Interviewer: The target is a phage tail lysozyme domain-containing protein from Eumetazoa, with this sequence: MLLTIIVFGLVAQHFLGCDADSPYTPKGKGGDVVADVVEMINSLGIFPNDHKFLCRVAWVESKYGVAPGTYRPSYYGGIWQVDAIGYRETVIQQGLRKYWDRIKERLHIDWEKTSWSDLEKPLYSGLAARLFLARIPAPIPADLTAQAQYWKKYYNTSAGKGTVQKFINDVKQATGCAA

The starting nanobody, numbered sequentially along its chain, is: EVQLLESGGGLVQAGDSLRLSCAASGRTSSILSMGWFRQAPGKEREFVAAISWSGGSTYYADSVKGRFTISRDNAKNTVYLQMNSLKPEDTAIYYCAAALYELRRSARRTWAYPYWGQGTQVTVSS

Structure prediction before any mutation:
Amino acid sequence: MLLTIIVFGLVAQHFLGCDADSPYTPKGKGGDVVADVVEMINSLGIFPNDHKFLCRVAWVESKYGVAPGTYRPSYYGGIWQVDAIGYRETVIQQGLRKYWDRIKERLHIDWEKTSWSDLEKPLYSGLAARLFLARIPAPIPADLTAQAQYWKKYYNTSAGKGTVQKFINDVKQATGCAA
Amino acid sequence: EVQLLESGGGLVQAGDSLRLSCAASGRTSSILSMGWFRQAPGKEREFVAAISWSGGSTYYADSVKGRFTISRDNAKNTVYLQMNSLKPEDTAIYYCAAALYELRRSARRTWAYPYWGQGTQVTVSS
């Protein structure tokens, strides 16, 4: 029992503890890495309070990256499922320059030189999602139902298969930072 | 940019105390969090202690709580690690790290810190 616990503890720590996914780990997943990403983004001090919306989107879009198909061939949207078109908007919209500058200053990421495939790293997927949202003139609402409408209108859009009710139901089942 | 310089390492006996210093230079007004990490031979770099600038919040690894104290000099961009009751297992290279944003849950994570010193050796003999 002691030898088994030590071996299992070391293996578990190697796979789960010491090697636990960071915001920079490609194909990283789980509620802890999402919470770390959201904290890093909020700590930039340049994005308005989003009332947990970035967390909630990560949950609704991919269950914090654990949903089957989050990471799939030729798709690099990552935990926040930012498609190629959405990602491209974040690198070409010059109104985002103040955010690119802050990201470069504080996180040492030159956003304009990234690629869509970088979004397999949780931090980059979260940054892409937050930059995408920053283009939208309407502020992110605090109320859950309003957030679901905001998500459907601006993030999931007409091409997406999600519904306002799905967003609400998913968030009501959420754990971690989306709750 | 930010440069960090550790000092105060050395060879001591178990039970002794050491005080490490980390002096920051360059864009020091932008520093909002600093921490200490250590790396023993054959092991990964591990968290020791961190301090945030605005709230004065401190964070400690369980293995050092009650023995180590992180502090800062308000007049200088310098943090200190007071290490009391040193044990042979505290032997490591001690690294100072800094971030340009306030860290809370990520204060314990190496990936959260963009700036690192070159380290100072602490050796604790039995």
């Amino acid at each position: 029992m002691l030898l088994t616990i030590i071996v299992f503890g070391l293996v578990a720590q190697h796979f789960l503890g010491c090697d636990a996914d960071s915001p920079y780990t490609p194909k990283g997943k789980g509620g802890d890495v999402v919470a770390d990403v959201v904290e890093m983004i909020n700590s930039l001090g340049i994005f308005p309070n989003d009332h947990k919306f970035l967390c909630r989107v990560a949950w609704v879009e991919s269950k914090y990256g654990v949903a089957p198909g989050t990471y799939r061939p030729s798709y690099y949207g990552g935990i926040w499922q930012v498609d190629a078109i959405g990602y491209r908007e974040t690198v070409i919209q010059q109104g985002l320059r103040k955010y690119w500058d802050r990201i470069k200053e504080r996180l040492h990421i030159d956003w304009e030189k990234t690629s869509w495939s970088d979004l397999e790293k949780p931090l980059y997927s979260g940054l892409a999602a937050r930059l995408f949202l920053a283009r939208i003139p309407a502020p992110i609402p605090a109320d859950l139902t309003a957030q679901a409408q905001y998500w459907k209108k601006y993030y999931n859009t007409s091409a997406g298969k999600g519904t306002v009710q799905k967003f609400i139901n998913d968030v009501k089942q959420a754990t971690g930072c989306a709750a | 940019e930010v440069q960090l310089l550790e000092s105060g390492g050395g060879l001591v006996q178990a039970g002794d105390s050491l005080r490490l210093s980390c002096a920051a230079s360059g864009r020091t007004s932008s520093i909002l969090s600093m921490g200490w990490f250590r790396q023993a031979p054959g092991k990964e770099r591990e968290f020791v202690a961190a301090i945030s600038w605005s709230g004065g919040s401190t964070y400690y690894a369980d293995s050092v709580k009650g023995r180590f104290t992180i502090s800062r000099d308000n007049a200088k961009n310098t943090v200190y690690l007071q290490m009391n009751s040193l044990k042979p297992e505290d032997t490591a290279i001690y690294y100072c790290a800094a971030a340009l944003y306030e860290l809370r849950r990520s204060a314990r994570r190496t990936w959260a810190y963009p700036y690192w010193g070159q380290g100072t050796q602490v050796t604790v003999s039995s």

Designer: All the structures and binding effects discussed here come from computation, and none is measured.

Interviewer: What does the binder swap R105M, in the CDR3 loop, do?

Designer: The starting nanobody has no reliable placement on the target, so R105 has no contacts to describe. The swap is predicted to weaken binding. The methionine mutant cannot be placed reliably either, which leaves the result without a structural explanation. The starting design remains the running best.

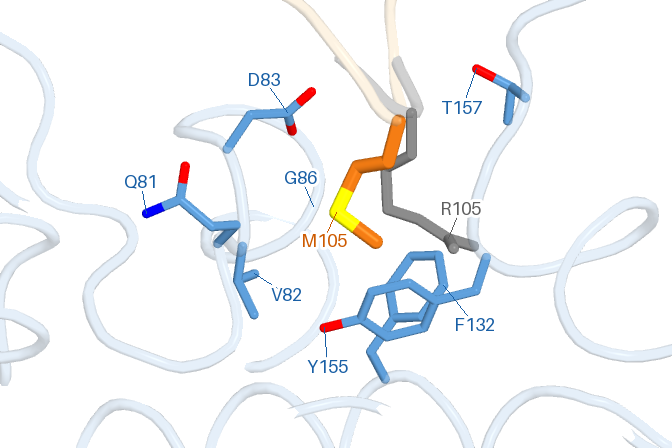
R105M, with the old binder laid onto the new pose, shows the old side chain in gray, the new one in orange and target residues including D83, F132 and Y155 in blue. The close-ups each come from a single predicted structure, whose polar contacts are dashed; the text counts only contacts that most of the models share.

Interviewer: And P114Y, further along CDR3?

Designer: P114 likewise has no dependable contacts. Predicted binding is improved, and this mutant becomes the running best. The nanobody now takes a defined position, with Y114 resting against the target's H108 and hydrogen bonding to it. A broad aromatic side chain probably gives that histidine a surface that proline cannot.

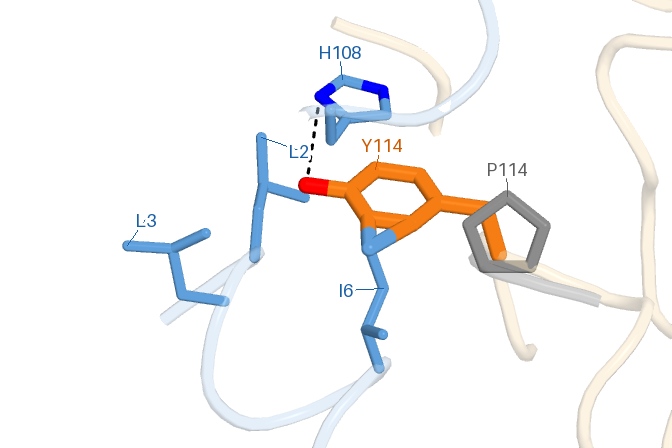
P114Y is shown with target L2, L3, I6 and H108, the old binder laid onto the new pose.

Interviewer: With Y114 in place, what about W111F?

Designer: The binder's W111 lies against target S22, P23, Y24, D36 and M40. Predicted binding is essentially unchanged. Phenylalanine meets the same residues, and binder R109 gains a salt bridge to target D36. The smaller aromatic seems enough to cover this patch, but brings no clear advantage, so W111 stays.

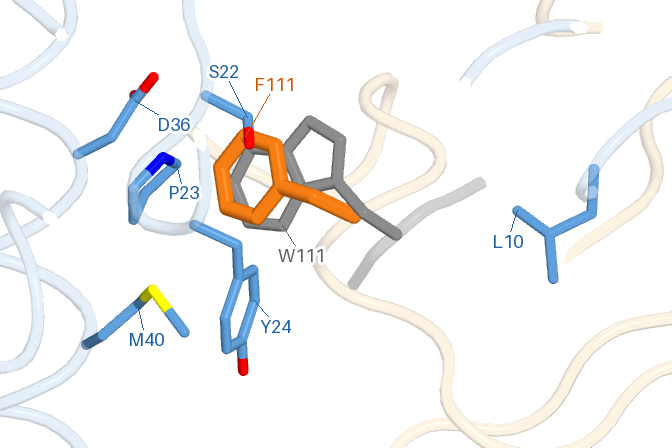
W111F is shown with target S22, P23, Y24, D36 and M40.

Interviewer: How does Y101H fare?

Designer: Y101 sits against M40, S43 and L107, all in target helices. The mutant is inferior by the score and is set aside. With histidine, the nanobody's position becomes uncertain. A more polar ring is probably a poor partner for the greasy methionine and leucine side chains.

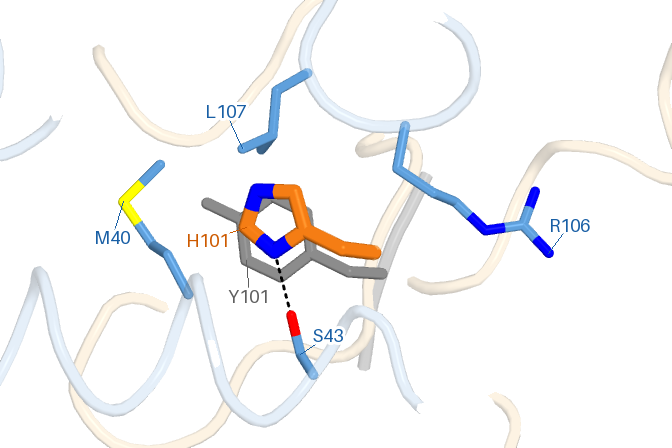
Y101H appears beside target M40, S43, R106 and L107.

Interviewer: What happens with R105L?

Designer: In the running best, R105 forms salt bridges with target D32 and D36 and hydrogen bonds to the backbone of D32. It also leans on A35 and E39, and its own backbone hydrogen bonds to E39. The predicted effect is strongly negative, so arginine stays. No trustworthy binding arrangement emerges with leucine, likely because a neutral hydrocarbon cannot pair with the acidic side chains along this helical surface.

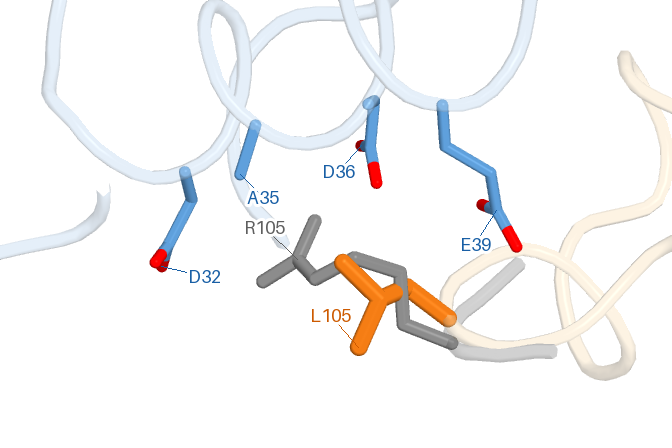
R105L is drawn with target D32, A35, D36 and E39.

Interviewer: What does L100S do?

Designer: The binder's L100 rests on target R106 and H108. This swap is predicted to strengthen binding greatly, and it joins Y114 in the running best. Serine still touches R106 and now hydrogen bonds to H108. Elsewhere, binder L32 comes against R106, and binder Y115 against H108. A small polar residue may satisfy the histidine while letting its neighbors move closer.

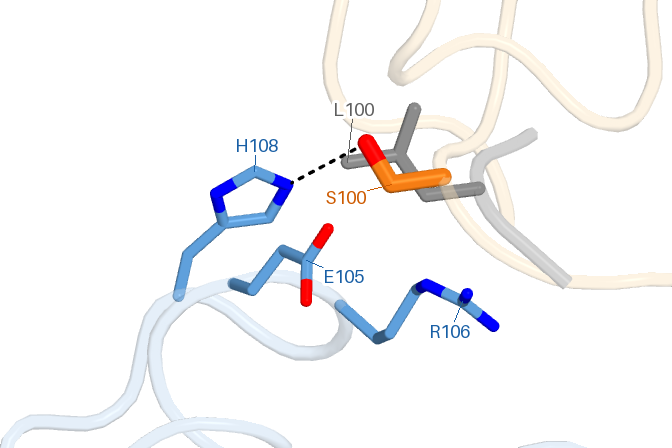
L100S is shown with target E105, R106 and H108.

Interviewer: And S100V at that same position?

Designer: It replaces the serine that touches target R106 and hydrogen bonds to H108. Predicted binding is sharply reduced, so S100 is kept. The valine mutant has no dependable placement. Valine lacks a hydroxyl and branches right beside the backbone, so it may both forfeit the bond and crowd the site.

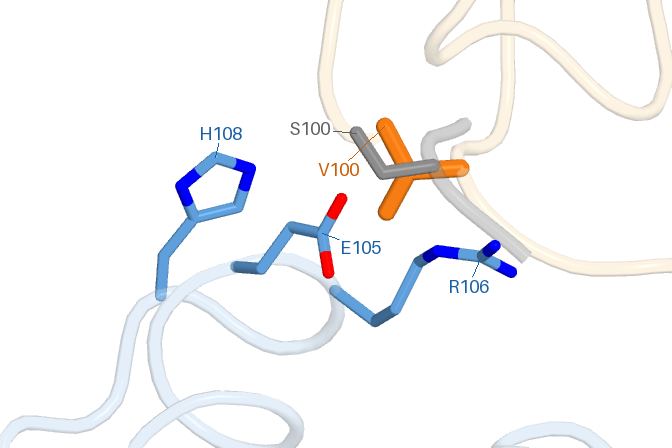
S100V appears with target E105, R106 and H108.

Interviewer: What comes of R109N?

Designer: At this stage, binder R109 makes a salt bridge with target D19. The swap is predicted to weaken binding and is not carried forward. Asparagine finds no consistent partner on the target. Being shorter and uncharged, it presumably has neither the reach nor the attraction to hold the aspartate.

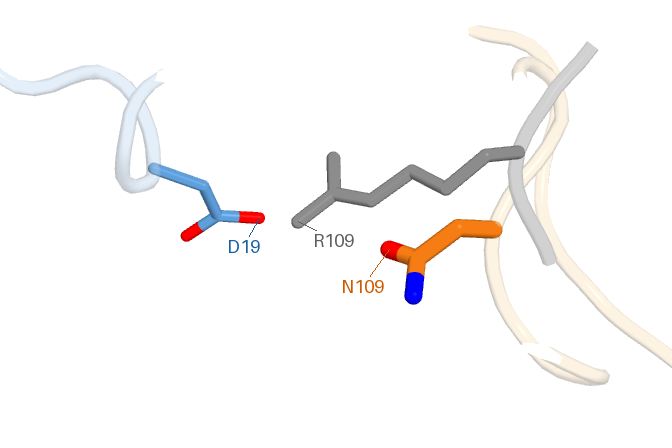
R109N is drawn with target D19.

Interviewer: How about R105Y?

Designer: R105 still pairs with target D32 and D36, lies along A35 and E39, and makes its hydrogen bonds to D32 and E39. This mutant is far inferior by the score, and the running best stands. Tyrosine only grazes D36 and E39, and the nanobody shifts on the target. Methionine, leucine and tyrosine all lack arginine's positive charge, which suggests that charge matters more here than bulk.

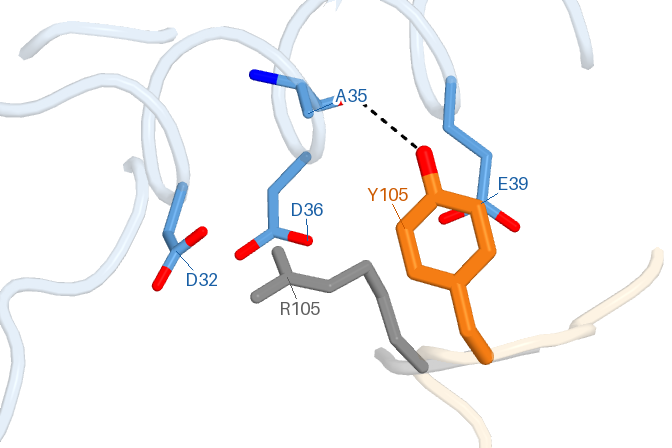
R105Y is shown beside target D32, A35, D36 and E39.

Interviewer: What is the result for S100P?

Designer: The starting point is again serine's contact with target R106 and its hydrogen bond to H108. The predicted effect is negative and large, so serine remains. With proline, the complex cannot be modelled with confidence. Proline has no hydrogen bond donor and restricts the backbone, and either feature could disturb this part of CDR3.

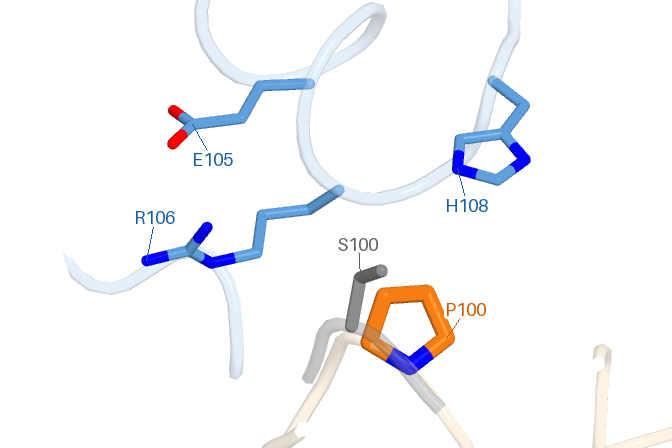
S100P is drawn alongside target E105, R106 and H108.

Interviewer: And S100K?

Designer: Compared with serine, which engages target R106 and H108, predicted binding is reduced, though less than with valine or proline. Lysine lies against both residues, and its backbone hydrogen bonds to R106. However, the bond to H108 is absent, and binder L32 loses touch with R106. A flexible chain can perhaps bend to fit without allowing the close approach that serine does. S100 stays.

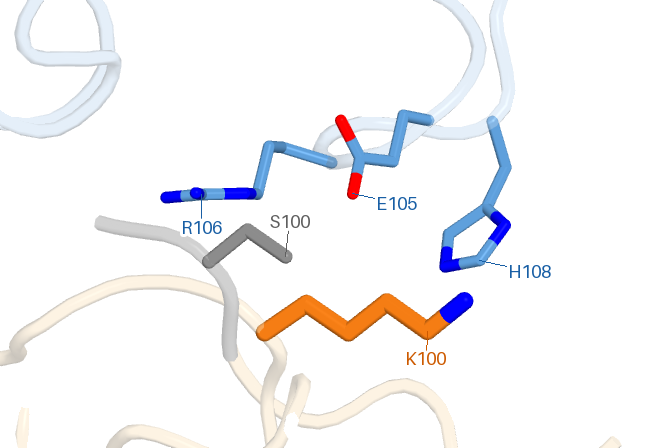
S100K is shown next to target E105, R106 and H108.

Interviewer: What does Y114S change?

Designer: In the running best, Y114 rests against target H108. The mutant is inferior by the score, so tyrosine is retained. Serine hardly reaches the histidine. Both side chains carry a hydroxyl, so the ring's surface and reach are probably what is missed.

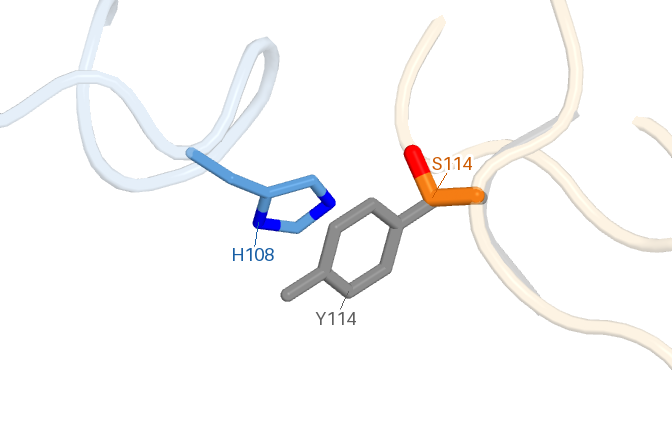
Y114S appears with target H108.

Interviewer: How does R104K compare?

Designer: Binder R104 only brushes target E39 here. The predicted effect is about neutral, and the running best keeps arginine. Lysine settles against E39 with no evident benefit. Either long, positively charged side chain seems acceptable beside this glutamate, although that does not show the charge is required.

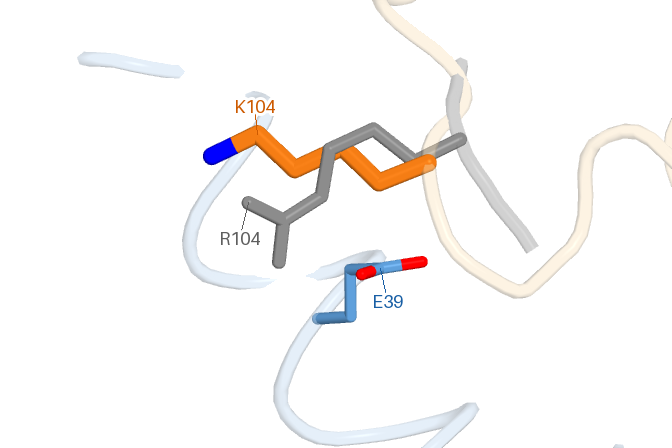
R104K is drawn with target E39.

Interviewer: What about Y114L?

Designer: It replaces the tyrosine ring lying on target H108. The swap is predicted to weaken binding greatly and is dropped. Leucine touches both L107 and H108 on the target, and binder Y115 gains a hydrogen bond to H108. Yet binder S100 loses its bond to H108, and binder L32 loses contact with target R106. Leucine may reseat the loop around the histidine at the expense of more useful interactions.

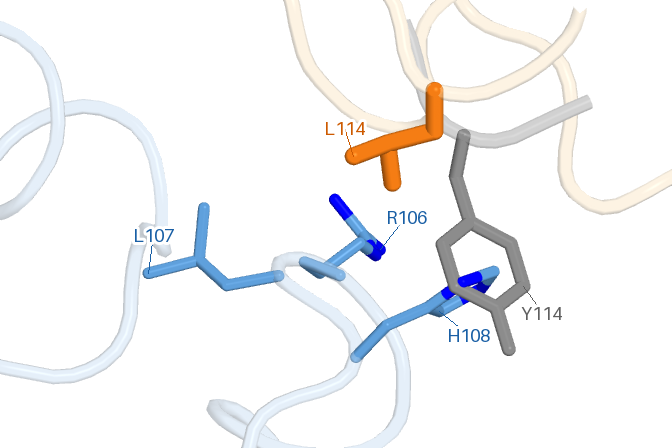
Y114L is shown with target R106, L107 and H108.

Interviewer: And Y114P, which restores the starting residue?

Designer: The old contact is the same, tyrosine against target H108. Predicted binding is much reduced, so Y114 stays. Proline still touches H108, but as with leucine, the histidine's hydrogen bond passes from binder S100 to binder Y115. That bond to S100 is not lost in the milder Y114S mutant, which hints that position 114 matters partly through its effect on its neighbors.

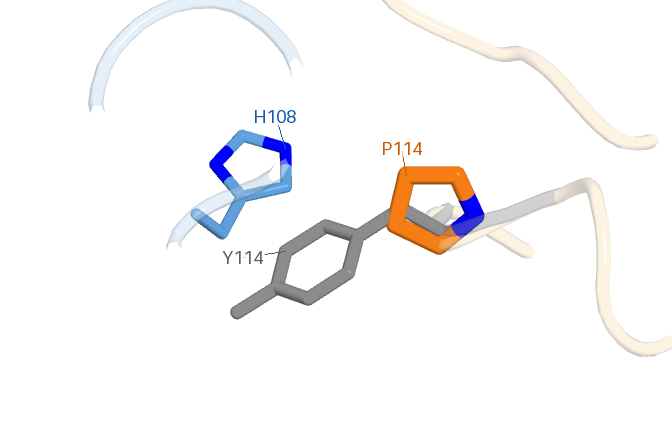
Y114P is shown with target H108, the old binder laid onto the new pose.

Interviewer: What happens with Y101L?

Designer: Y101 covers target M40, S43 and L107. The mutant is superior by the score and becomes the running best. Leucine keeps those partners, while the backbone of binder E102 gains a hydrogen bond to target S43. Taken with the histidine result, this suggests a preference for a compact, nonpolar side chain, which may let the adjoining backbone draw nearer.

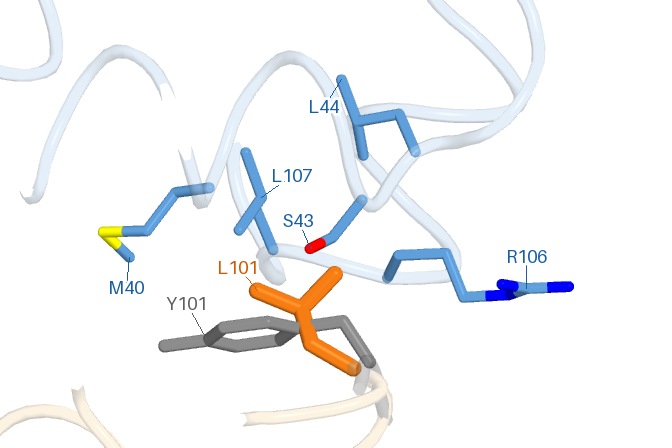
Y101L appears among target M40, S43, L44, R106 and L107.

Interviewer: With L101 in place, what does Y115S do?

Designer: Binder Y115 lies against target H108. The predicted effect is negative, and tyrosine is kept. Serine makes no lasting contact with the target. Binder S100 gains a hydrogen bond to the backbone of target R106, but binder R105 no longer nestles against target D36. The Y115 ring probably helps enclose H108 and steady the loop.

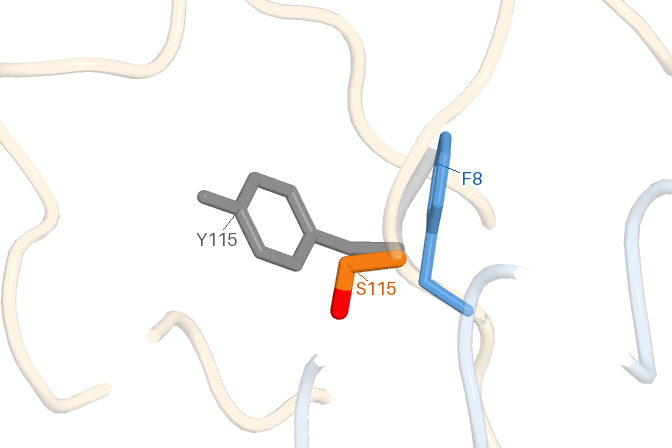
Y115S is drawn with target F8, the old binder laid onto the new pose.

Interviewer: Which design is best overall?

Designer: The one carrying P114Y, L100S and Y101L. It is far superior to the start by the score, and its interface, formed by CDR3, is predicted with confidence. Its sequence is: EVQLLESGGGLVQAGDSLRLSCAASGRTSSILSMGWFRQAPGKEREFVAAISWSGGSTYYADSVKGRFTISRDNAKNTVYLQMNSLKPEDTAIYYCAAASLELRRSARRTWAYYYWGQGTQVTVSS

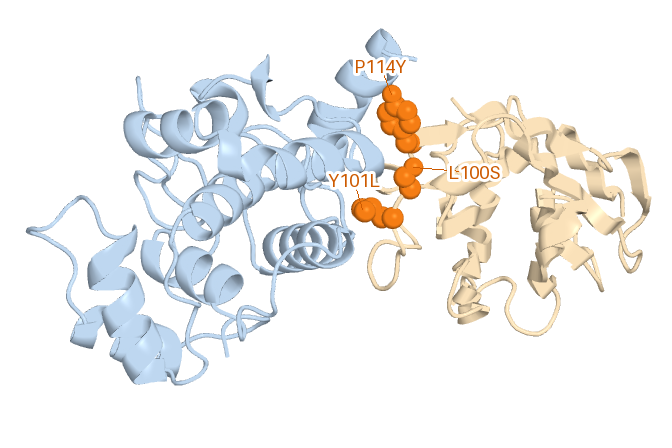
The whole final complex is shown with the target in pale blue, the binder in pale orange and the side chains that differ from the start as orange spheres.

Interviewer: So what does this target want from a binder?

Designer: At the target's acidic D32, D36 and E39, the predictions favor arginine at binder position 105. In the final model, binder R104 adds a salt bridge to E39, and binder S106 hydrogen bonds to it. Lysine appears tolerable at 104. Arginine is preferred to asparagine at 109, although its bridge to target D19 is not among the final contacts.

Against target M40, S43 and L107, they favor a nonpolar leucine at binder 101, with the backbone of E102 bonding to S43. Over target S22, P23, Y24, D36 and M40, binder 111 does about equally well with tryptophan or phenylalanine. Around target R106 and H108, they favor a small, polar serine at binder 100 and tyrosines at 114 and 115. The final model shows S100 touching only R106, so its fit may matter as much as its earlier hydrogen bond.

The predictions argue against uncharged replacements at binder 105, histidine at 101, bulky, branched or rigid side chains at 100, and giving up either aromatic ring at 114 and 115.